Target, the hydrogenase nickel incorporation protein HypA/HybF from Bacillota: MHDTHLIEKIYQSIVTLCKQNSIVKINEINIEVDEGSHIDGPHLLSHLKDRDSEMFGDWTVINVERKPYAKLTAVIKSIDGDGCE

Starting antibody Fv: VH: EVQLLESGGGLVQPGGSLRLSCAASGFTFSGHSMSWVRQAPGKGLEWVSSIDWNDGSTYYADSVKGRFTISRDNSKNTLYLQMNSLRAEDTAVYYCARAVRSIPGNYITIDVWGQGTTVTVSS VL: QAVLTQPASLSASPGASASLTCTLRSGISVGDYYIYWYQQKPGSPPQYLLRYLSDSVKQQGSGVPSRFSGSKDASANAGILLISGLQSEDEADYYCMISQNFRAVFGGGTKLTVL

Folding the sequences together gives this model.
Amino acid sequence: MHDTHLIEKIYQSIVTLCKQNSIVKINEINIEVDEGSHIDGPHLLSHLKDRDSEMFGDWTVINVERKPYAKLTAVIKSIDGDGCE
Amino acid sequence: EVQLLESGGGLVQPGGSLRLSCAASGFTFSGHSMSWVRQAPGKGLEWVSSIDWNDGSTYYADSVKGRFTISRDNSKNTLYLQMNSLRAEDTAVYYCARAVRSIPGNYITIDVWGQGTTVTVSS
Amino acid sequence: QAVLTQPASLSASPGASASLTCTLRSGISVGDYYIYWYQQKPGSPPQYLLRYLSDSVKQQGSGVPSRFSGSKDASANAGILLISGLQSEDEADYYCMISQNFRAVFGGGTKLTVL
């Protein structure tokens, strides 16, 4: 077992929030993860860019904080994003 | 270079009307929330109004609600503030401002400001 | 009741540090809000300095020197702007702000004098 399952859940959650709010380009994400997680900003960004290179790019900043959550828990705290191009 | 340039300020009598414009350049105007912020002479900053990009939803400070209308024309990259039933306390420098929206919670980071346009409401 | 309260003025010497406070009224908690900071010099529009939620969730404005930083004092229910290594050009008015639901509220501002 590795981080792929949690990363996919994070991606789907981001996509859902962005669709509900008409965000098509993401500038910054702030996320909290459980203290046992190995997820970091650069690694997560690499995976997200692989899934959607229009929404995520080299301009995207991902900040990760650890919190005393249950294992395999992530909470999206904020997304700064833009509308249509 | 992101630029915001306000116009339409001037002297007006109480009860009068005035329309402010803000020409935007250097960014994708249609993809950003926009705000108006004012500053009375010798006083602090007061948020006046915001407009969102996705459905054009508008928000107003209680002090201007019902009298002021924010609008935008994305084809002209222009933000507007229609000010009706003006009062002496509306006298201020009015700043056009770009905002970055954060979700959830719809926080606005006002990150770019215009130079301001002066509105004076006086008999 | 003012939502955000700032002292009207503060003085500090060149090279020292200044600690500007922004106190939230009772009924709302500083822990729940980004605290935004703006600098305004006479005759000029305000400039965005930074926002602070926590040490892990914060943002410096474009071109803003690292000697400007944010923090919070939970016991005082206050946001704090720290300016270290004060320079004469830091003499300005400083406003705090909070935001929610497309709305914003500014503090009354603090005039910082660098003597």
């Amino acid at each position: 077992m590795h981080d792929t399952h949690l990363i996919e859940k994070i991606y789907q959650s981001i996509v859902t929030l962005c669709k509900q709010n008409s965000i098509v380009k993401i500038n910054e994400i702030n996320i909290e993860v459980d203290e046992g997680s190995h997820i970091d900003g650069p690694h997560l960004l690499s995976h997200l860019k692989d899934r959607d290179s229009e929404m995520f790019g080299d301009w995207t900043v991902i900040n990760v904080e650890r919190k005393p959550y249950a294992k395999l828990t992530a909470v999206i705290k904020s997304i700064d994003g833009d509308g249509c191009e | 270079e992101v630029q915001l340039l306000e116009s339409g300020g001037g002297l007006v009598q109480p009860g009068g009307s005035l329309r402010l414009s803000c020409a935007a350049s250097g960014f994708t105007f249609s993809g950003h929330s926009m705000s108006w912020v004012r500053q009375a002479p010798g006083k602090g900053l007061e948020w006046v109004s915001s407009i969102d990009w996705n459905d054009g939803s508008t928000y107003y400070a209680d002090s201007v609600k019902g009298r002021f209308t924010i609008s935008r024309d994305n084809s002209k990259n222009t933000l507007y503030l229609q000010m009706n039933s003006l009062r002496a306390e509306d006298t201020a420098v009015y700043y056009c401002a770009r905002a970055v929206r954060s979700i959830p919670g719809n926080y606005i980071t006002i990150d770019v400001w215009g130079q301001g346009t002066t509105v004076t409401v006086s008999s | 009741q003012a939502v955000l309260t700032q002292p009207a003025s503060l003085s500090a010497s060149p090279g020292a540090s200044a600690s500007l406070t922004c106190t939230l009224r009772s009924g709302i908690s500083v822990g729940d809000y980004y605290i935004y900071w703006y600098q305004q010099k006479p005759g000029s529009p305000p400039q965005y300095l930074l926002r602070y939620l926590s040490d892990s969730v914060k943002q410096q404005g474009s071109g803003v020197p690292s000697r400007f930083s944010g923090s919070k004092d939970a016991s005082a229910n206050a946001g704090i702007l720290l300016i270290s290594g004060l320079q004469s050009e830091d003499e300005a008015d400083y406003y705090c702000m909070i935001s929610q639901n497309f709305r914003a509220v500014f503090g009354g501002g603090t005039k910082l004098t660098v003597l």

The site spans a target helix (Leu17 to Asn21), the following loop, several strands carrying the acidic Glu28, Glu65, Asp80 and Asp82, and the C-terminal tail. The heavy chain makes backbone hydrogen bonds with target Ile79, Gly81 and Gly83, while the light chain covers target Glu28, Asn30 and Glu65. Numbering is sequential along each chain. All structures and binding outcomes here are predictions, with no experimental measurements behind them.

Light V57I, in CDR-L2, is expected to raise affinity substantially. Valine contacts only target Asn30, whereas isoleucine also reaches Glu65 and Lys77, so the extra carbon probably fills spare room between the strands. Light Gln59 gains a hydrogen bond to target Asp80, and light Ser56 loses one to Glu65. This becomes the best design so far, the basis and comparison for each step until it is replaced.

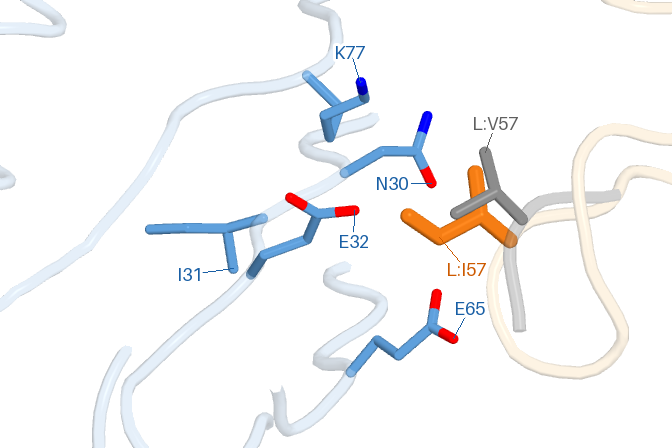
Light V57I, with the old side chain gray, the new one orange, and target Asn30, Glu65 and Lys77 among the residues in blue. Only one of the repeated predictions is pictured each time, with dashes for its possible hydrogen bonds; the text counts only contacts that most of the models share.

From what the model says, heavy H32K likely enhances binding. This CDR-H1 histidine only grazes target Asp82 in the best design so far, while lysine lies against it and forms a salt bridge. A longer, reliably positive side chain seems to suit that carboxylate. The substitution is kept, although light Tyr34 and Gln59 lose hydrogen bonds to target Asn30 and Asp80.

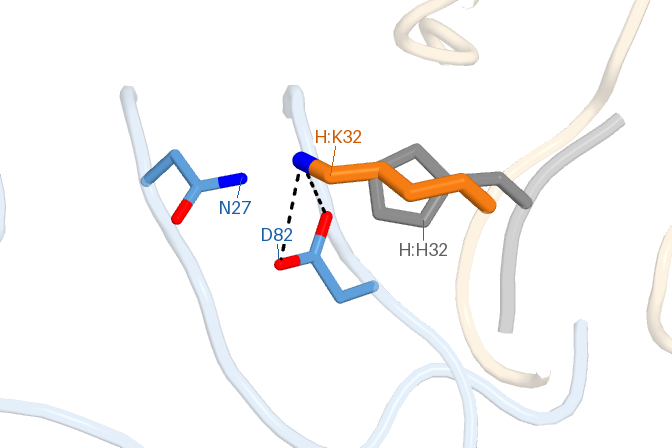
Heavy H32K beside target Asn27 and Asp82.

The light S56F variant, modelled with the target, seems no different as a binder. Either CDR-L2 side chain rests on target Glu65, but with the ring present, light Ser54 and Ile57 lose their contacts with that glutamate. It may be an even trade, and it is not adopted here.

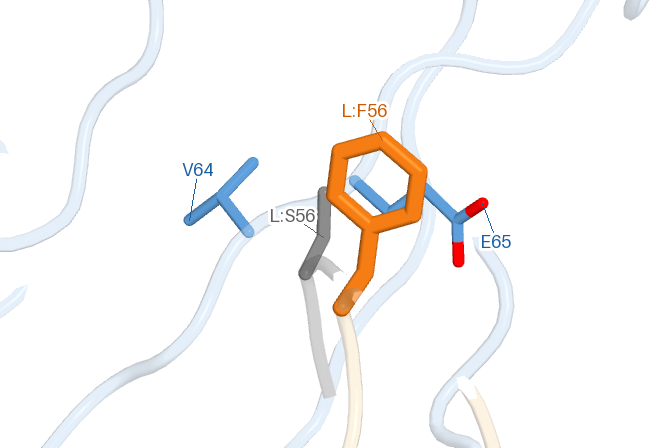
Light S56F beside target Val64 and Glu65.

Heavy V100Q and R101T together, in CDR-H3, are expected to lower affinity. Glutamine keeps valine's contact with target Asp80 and adds hydrogen bonds to Asn27 and the Gly81 backbone. Threonine, however, gives up arginine's bonds to target Asn21 and Gly81. That loss may outweigh the gain, but this step cannot separate the substitutions. Both are dropped.

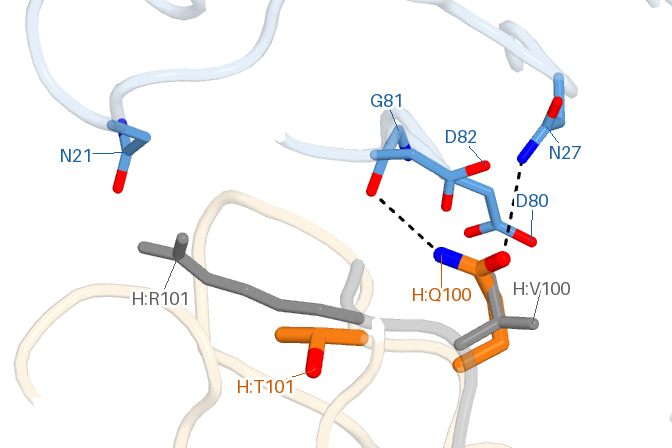
Heavy V100Q and R101T with target Asn21, Asn27, Asp80 and Gly81.

According to the model, heavy S102G with light S54F likely has little effect on binding. The serines' hydrogen bonds to target Asp80 and Glu65, respectively, disappear, and neither replacement makes much contact. Heavy Tyr107 picks up target Ser78 and Asp80, which may compensate. Both serines stay.

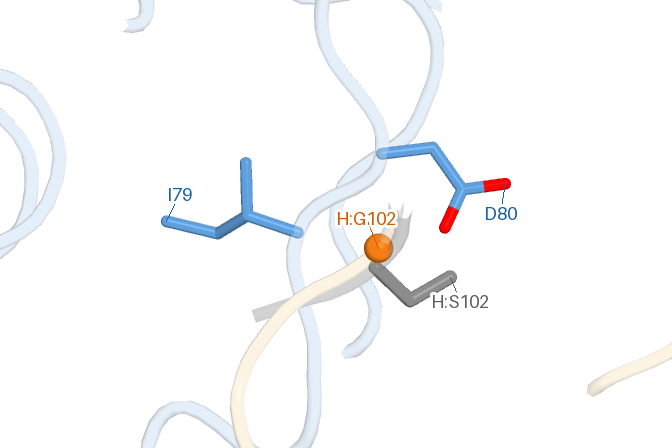
Heavy S102G beside target Ile79 and Asp80.

Modelled in the complex, the variant with heavy N54S and R101L looks like a weaker binder. In CDR-H2, serine loses asparagine's hydrogen bond and packing with target Ser22. Leucine preserves the backbone bond to target Gly81 but none of arginine's hold on Asn21. Both rejected pairs share that loss, which suggests it matters without proving it.

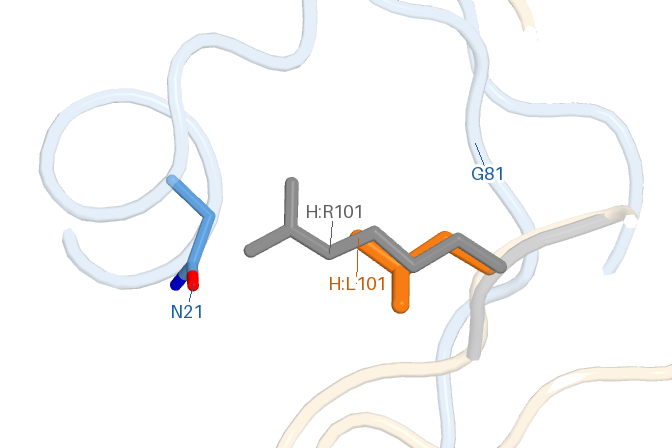
Heavy R101L beside target Asn21 and Gly81.

Heavy W53Y, in CDR-H2, is expected to reduce affinity. Tryptophan lies across target Ile23, Asp82 and Gly83. Tyrosine keeps Gly83 but otherwise shifts to Ser22 and a hydrogen bond with the Asn21 backbone. The new bond apparently does not repay the lost packing, so tryptophan stays.

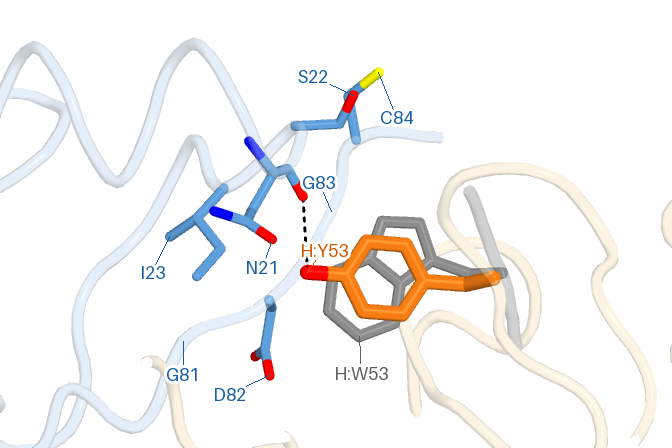
Heavy W53Y among target Asn21, Ser22, Ile23, Asp82 and Gly83.

The model indicates that heavy I103Q likely diminishes binding sharply. This CDR-H3 isoleucine nestles among target Leu17, Asn21, Ile23 and Ile79. Glutamine retains the backbone bond to Ile79 and hydrogen-bonds to Asn21, but loses the hydrophobic packing. A polar amide is probably a poor match for this greasy patch, and it is discarded.

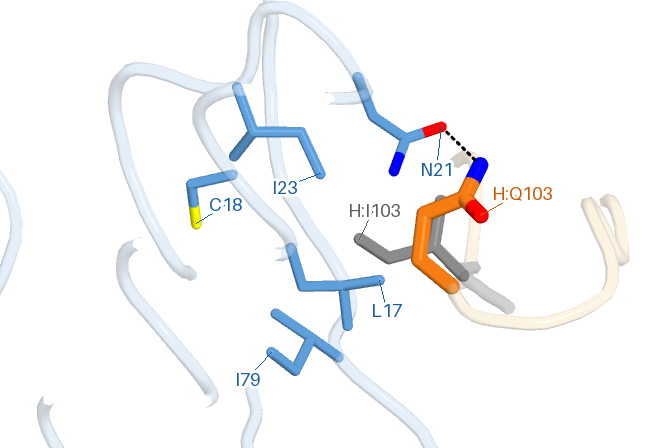
Heavy I103Q among target Leu17, Asn21, Ile23 and Ile79.

The heavy P104N variant, as modelled, appears to be a much weaker binder. Proline only skims target Lys77 and Ser78, whereas asparagine contacts Leu17 and bonds to the Ile76 backbone. Farther off, though, heavy Lys32 and Trp53 lose packing on target Asp82, and heavy Asn54 loses its bond to Ser22. Proline, which is retained, may hold CDR-H3 in a shape that seats the other loops.

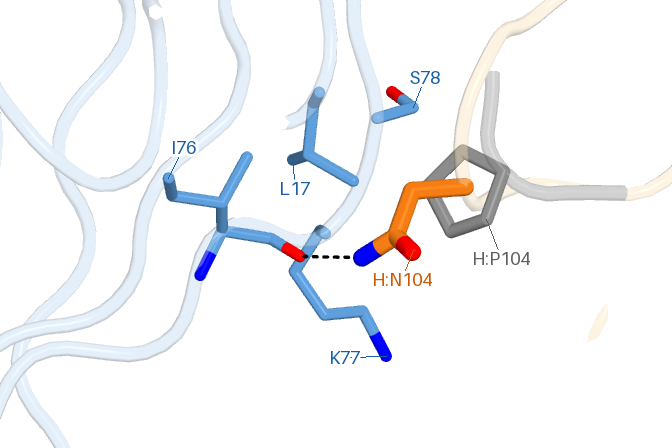
Heavy P104N with target Leu17, Ile76, Lys77 and Ser78.

Light K58T is expected to leave affinity about where it is. Lysine sits at the fringe of target Glu28 and Asn63, and threonine only brushes Asn63. This CDR-L2 position seems to contribute little either way, so lysine remains.

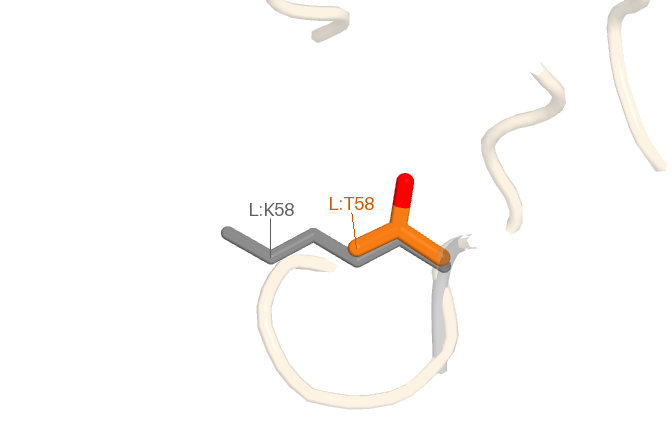
Light K58T, with no target residue near enough to draw.

Going by the model, heavy T28Y likely makes no real difference to binding. The CDR-H1 contact moves from target Glu85 to Cys84, while heavy Ser30 and Asn54 lose hydrogen bonds to target Cys84 and Ser22. The tail seems to accommodate either residue, and threonine is kept.

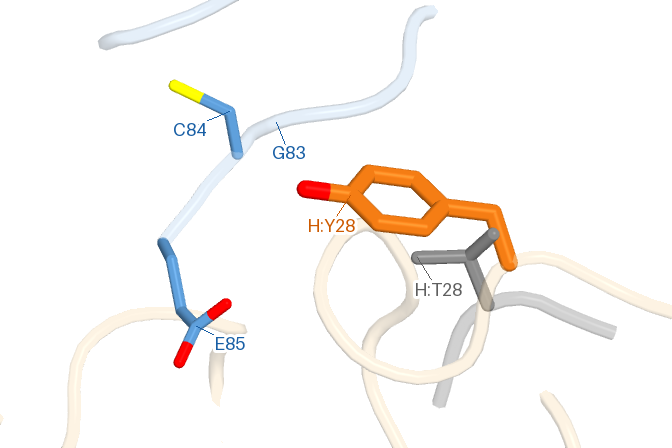
Heavy T28Y beside target Gly83, Cys84 and Glu85.

In the modelled complex, the heavy W53H variant seems to bind about as well as the best design so far. Histidine keeps target Gly83, gives up Ile23 and Asp82, and bonds to the Ser22 backbone. Tyrosine loses the same packing and fares worse, so that loss alone cannot explain this position. Histidine is not carried forward.

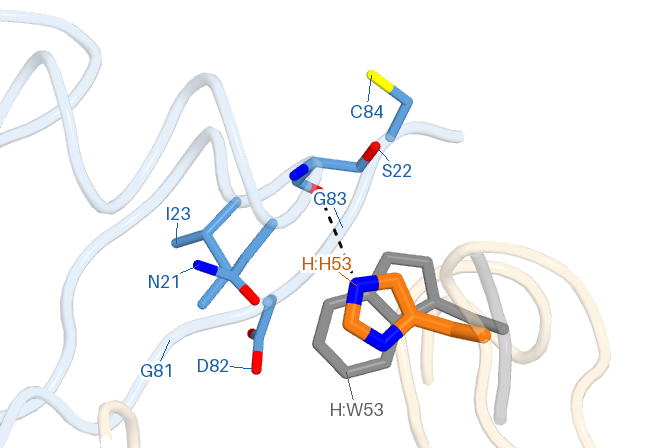
Heavy W53H among target Ser22, Ile23, Asp82 and Gly83.

Heavy K32S is expected to lower affinity. Serine makes no lasting target contact, so the packing and salt bridge with target Asp82 both go. This supports the idea that reach and positive charge matter here, and lysine stays.

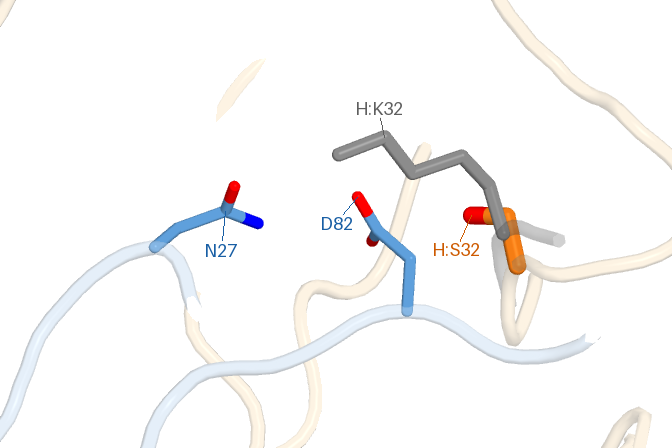
Heavy K32S beside target Asn27 and Asp82.

From what the model says, heavy W53F with light S56F likely improves binding. Heavy Phe53 covers target Asp82 and Gly83 without tryptophan's Ile23 contact, and light Phe56 rests on target Glu65 as serine does. Since S56F alone is neutral, W53F appears to supply the gain, at least alongside Phe56. The contacts do not show why: heavy Ile103 loses packing on target Ile79, and the bond regained between light Tyr34 and target Asn30 also appears in rejected variants. Both substitutions join the best design so far.

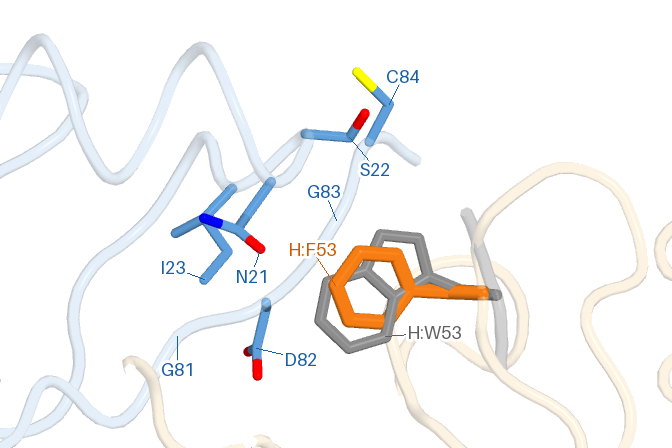
Heavy W53F among target Ile23, Asp82 and Gly83.

The light I57W variant is modelled as a far weaker binder. Tryptophan keeps isoleucine's contacts with target Asn30, Glu65 and Lys77 and adds Ile31, Glu32 and Asn63. However, light Tyr34 loses its hydrogen bonds to target Asn30 and Ser78, and light Ser54 its bond to Glu65. The bulky ring probably crowds its neighbours out of place, and it is dropped.

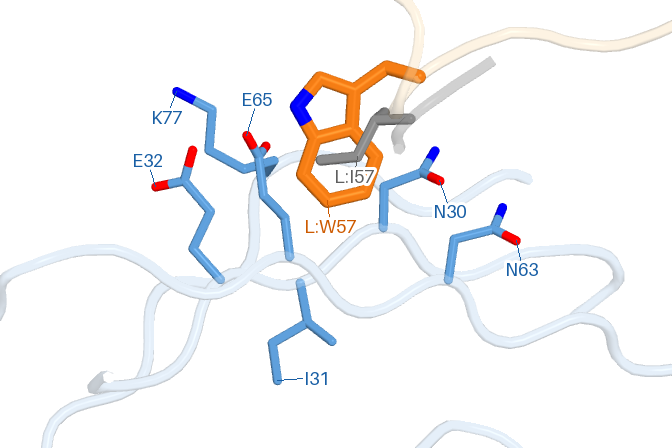
Light I57W among target Asn30, Glu32, Asn63, Glu65 and Lys77.

Heavy V100S is expected to cut affinity substantially. Serine replaces valine's packing on target Asp80 with a hydrogen bond, while light Ser54 and Ile57 lose contacts with target Glu65, and light Gln59 its bond to Glu28. Valine stays, and its nonpolar bulk may help position both chains.

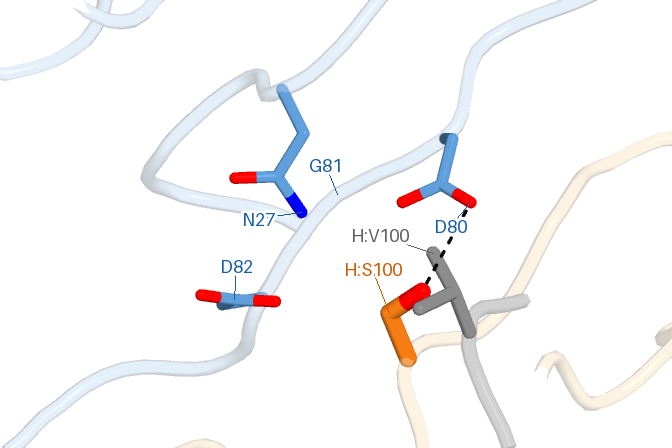
Heavy V100S with target Asn27, Asp80, Gly81 and Asp82.

The model suggests that light R51S greatly diminishes binding. This framework arginine forms salt bridges with target Glu28 and Asp80, whereas serine has no persistent contact. Those acids are presumably left without a key countercharge, so arginine is retained.

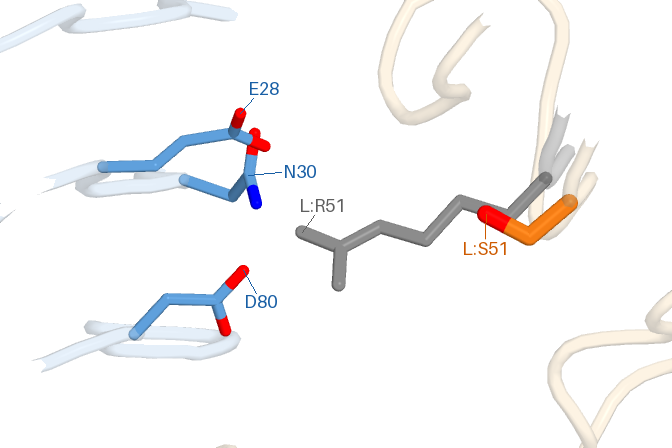
Light R51S with target Glu28, Asn30 and Asp80.

The light I57Y variant, modelled with the target, seems a weaker binder. Tyrosine still contacts target Asn30 and Lys77 and trades packing on Glu65 for hydrogen bonds to Glu32 and Glu65. As with tryptophan, light Tyr34 and Ser54 lose bonds to target Ser78 and Glu65, again suggesting too much bulk. Isoleucine stays.

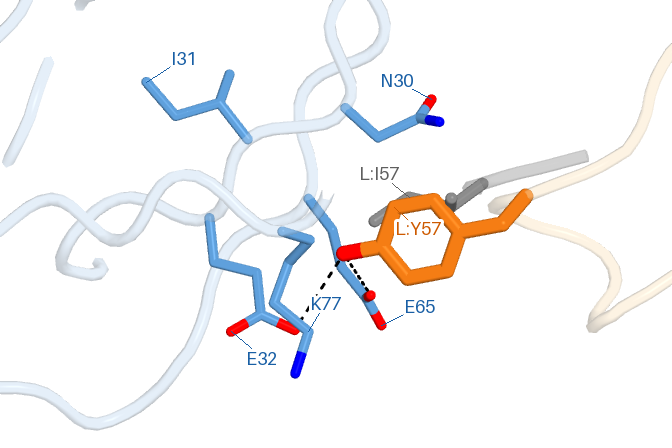
Light I57Y among target Asn30, Glu32, Glu65 and Lys77.

The best design overall carries heavy H32K and W53F with light S56F and V57I. Its interface is confidently modelled, and it is predicted to bind far better than the start: VH: EVQLLESGGGLVQPGGSLRLSCAASGFTFSGKSMSWVRQAPGKGLEWVSSIDFNDGSTYYADSVKGRFTISRDNSKNTLYLQMNSLRAEDTAVYYCARAVRSIPGNYITIDVWGQGTTVTVSS VL: QAVLTQPASLSASPGASASLTCTLRSGISVGDYYIYWYQQKPGSPPQYLLRYLSDFIKQQGSGVPSRFSGSKDASANAGILLISGLQSEDEADYYCMISQNFRAVFGGGTKLTVL

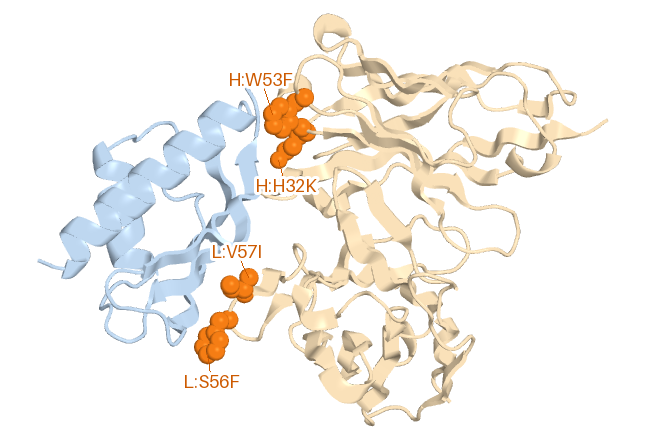
The final complex, with the target pale blue, the binder pale orange and the changed side chains as orange spheres.

For this target, the predictions favor long, positive side chains facing its acids: heavy Lys32 at target Asp82, and light Arg51 at Glu28 and Asp80. They also favor well-fitted nonpolar residues: heavy Ile103 in the target's Leu17 and Ile23 patch, heavy Val100 on Asp80, heavy Phe53 over Asp82 and Gly83 (tested only with light Phe56), and light Ile57 between Asn30, Glu65 and Lys77. Heavy Pro104 and the backbone bonds to the target's C-terminal stretch look worth preserving, as does heavy Arg101, on less direct evidence. Heavy 28 and light 56 and 58 tolerate the substitutions tried. The predictions argue against large aromatics at light 57, tyrosine at heavy 53, and polar replacements at heavy 100 or 103, even when these add contacts or hydrogen bonds.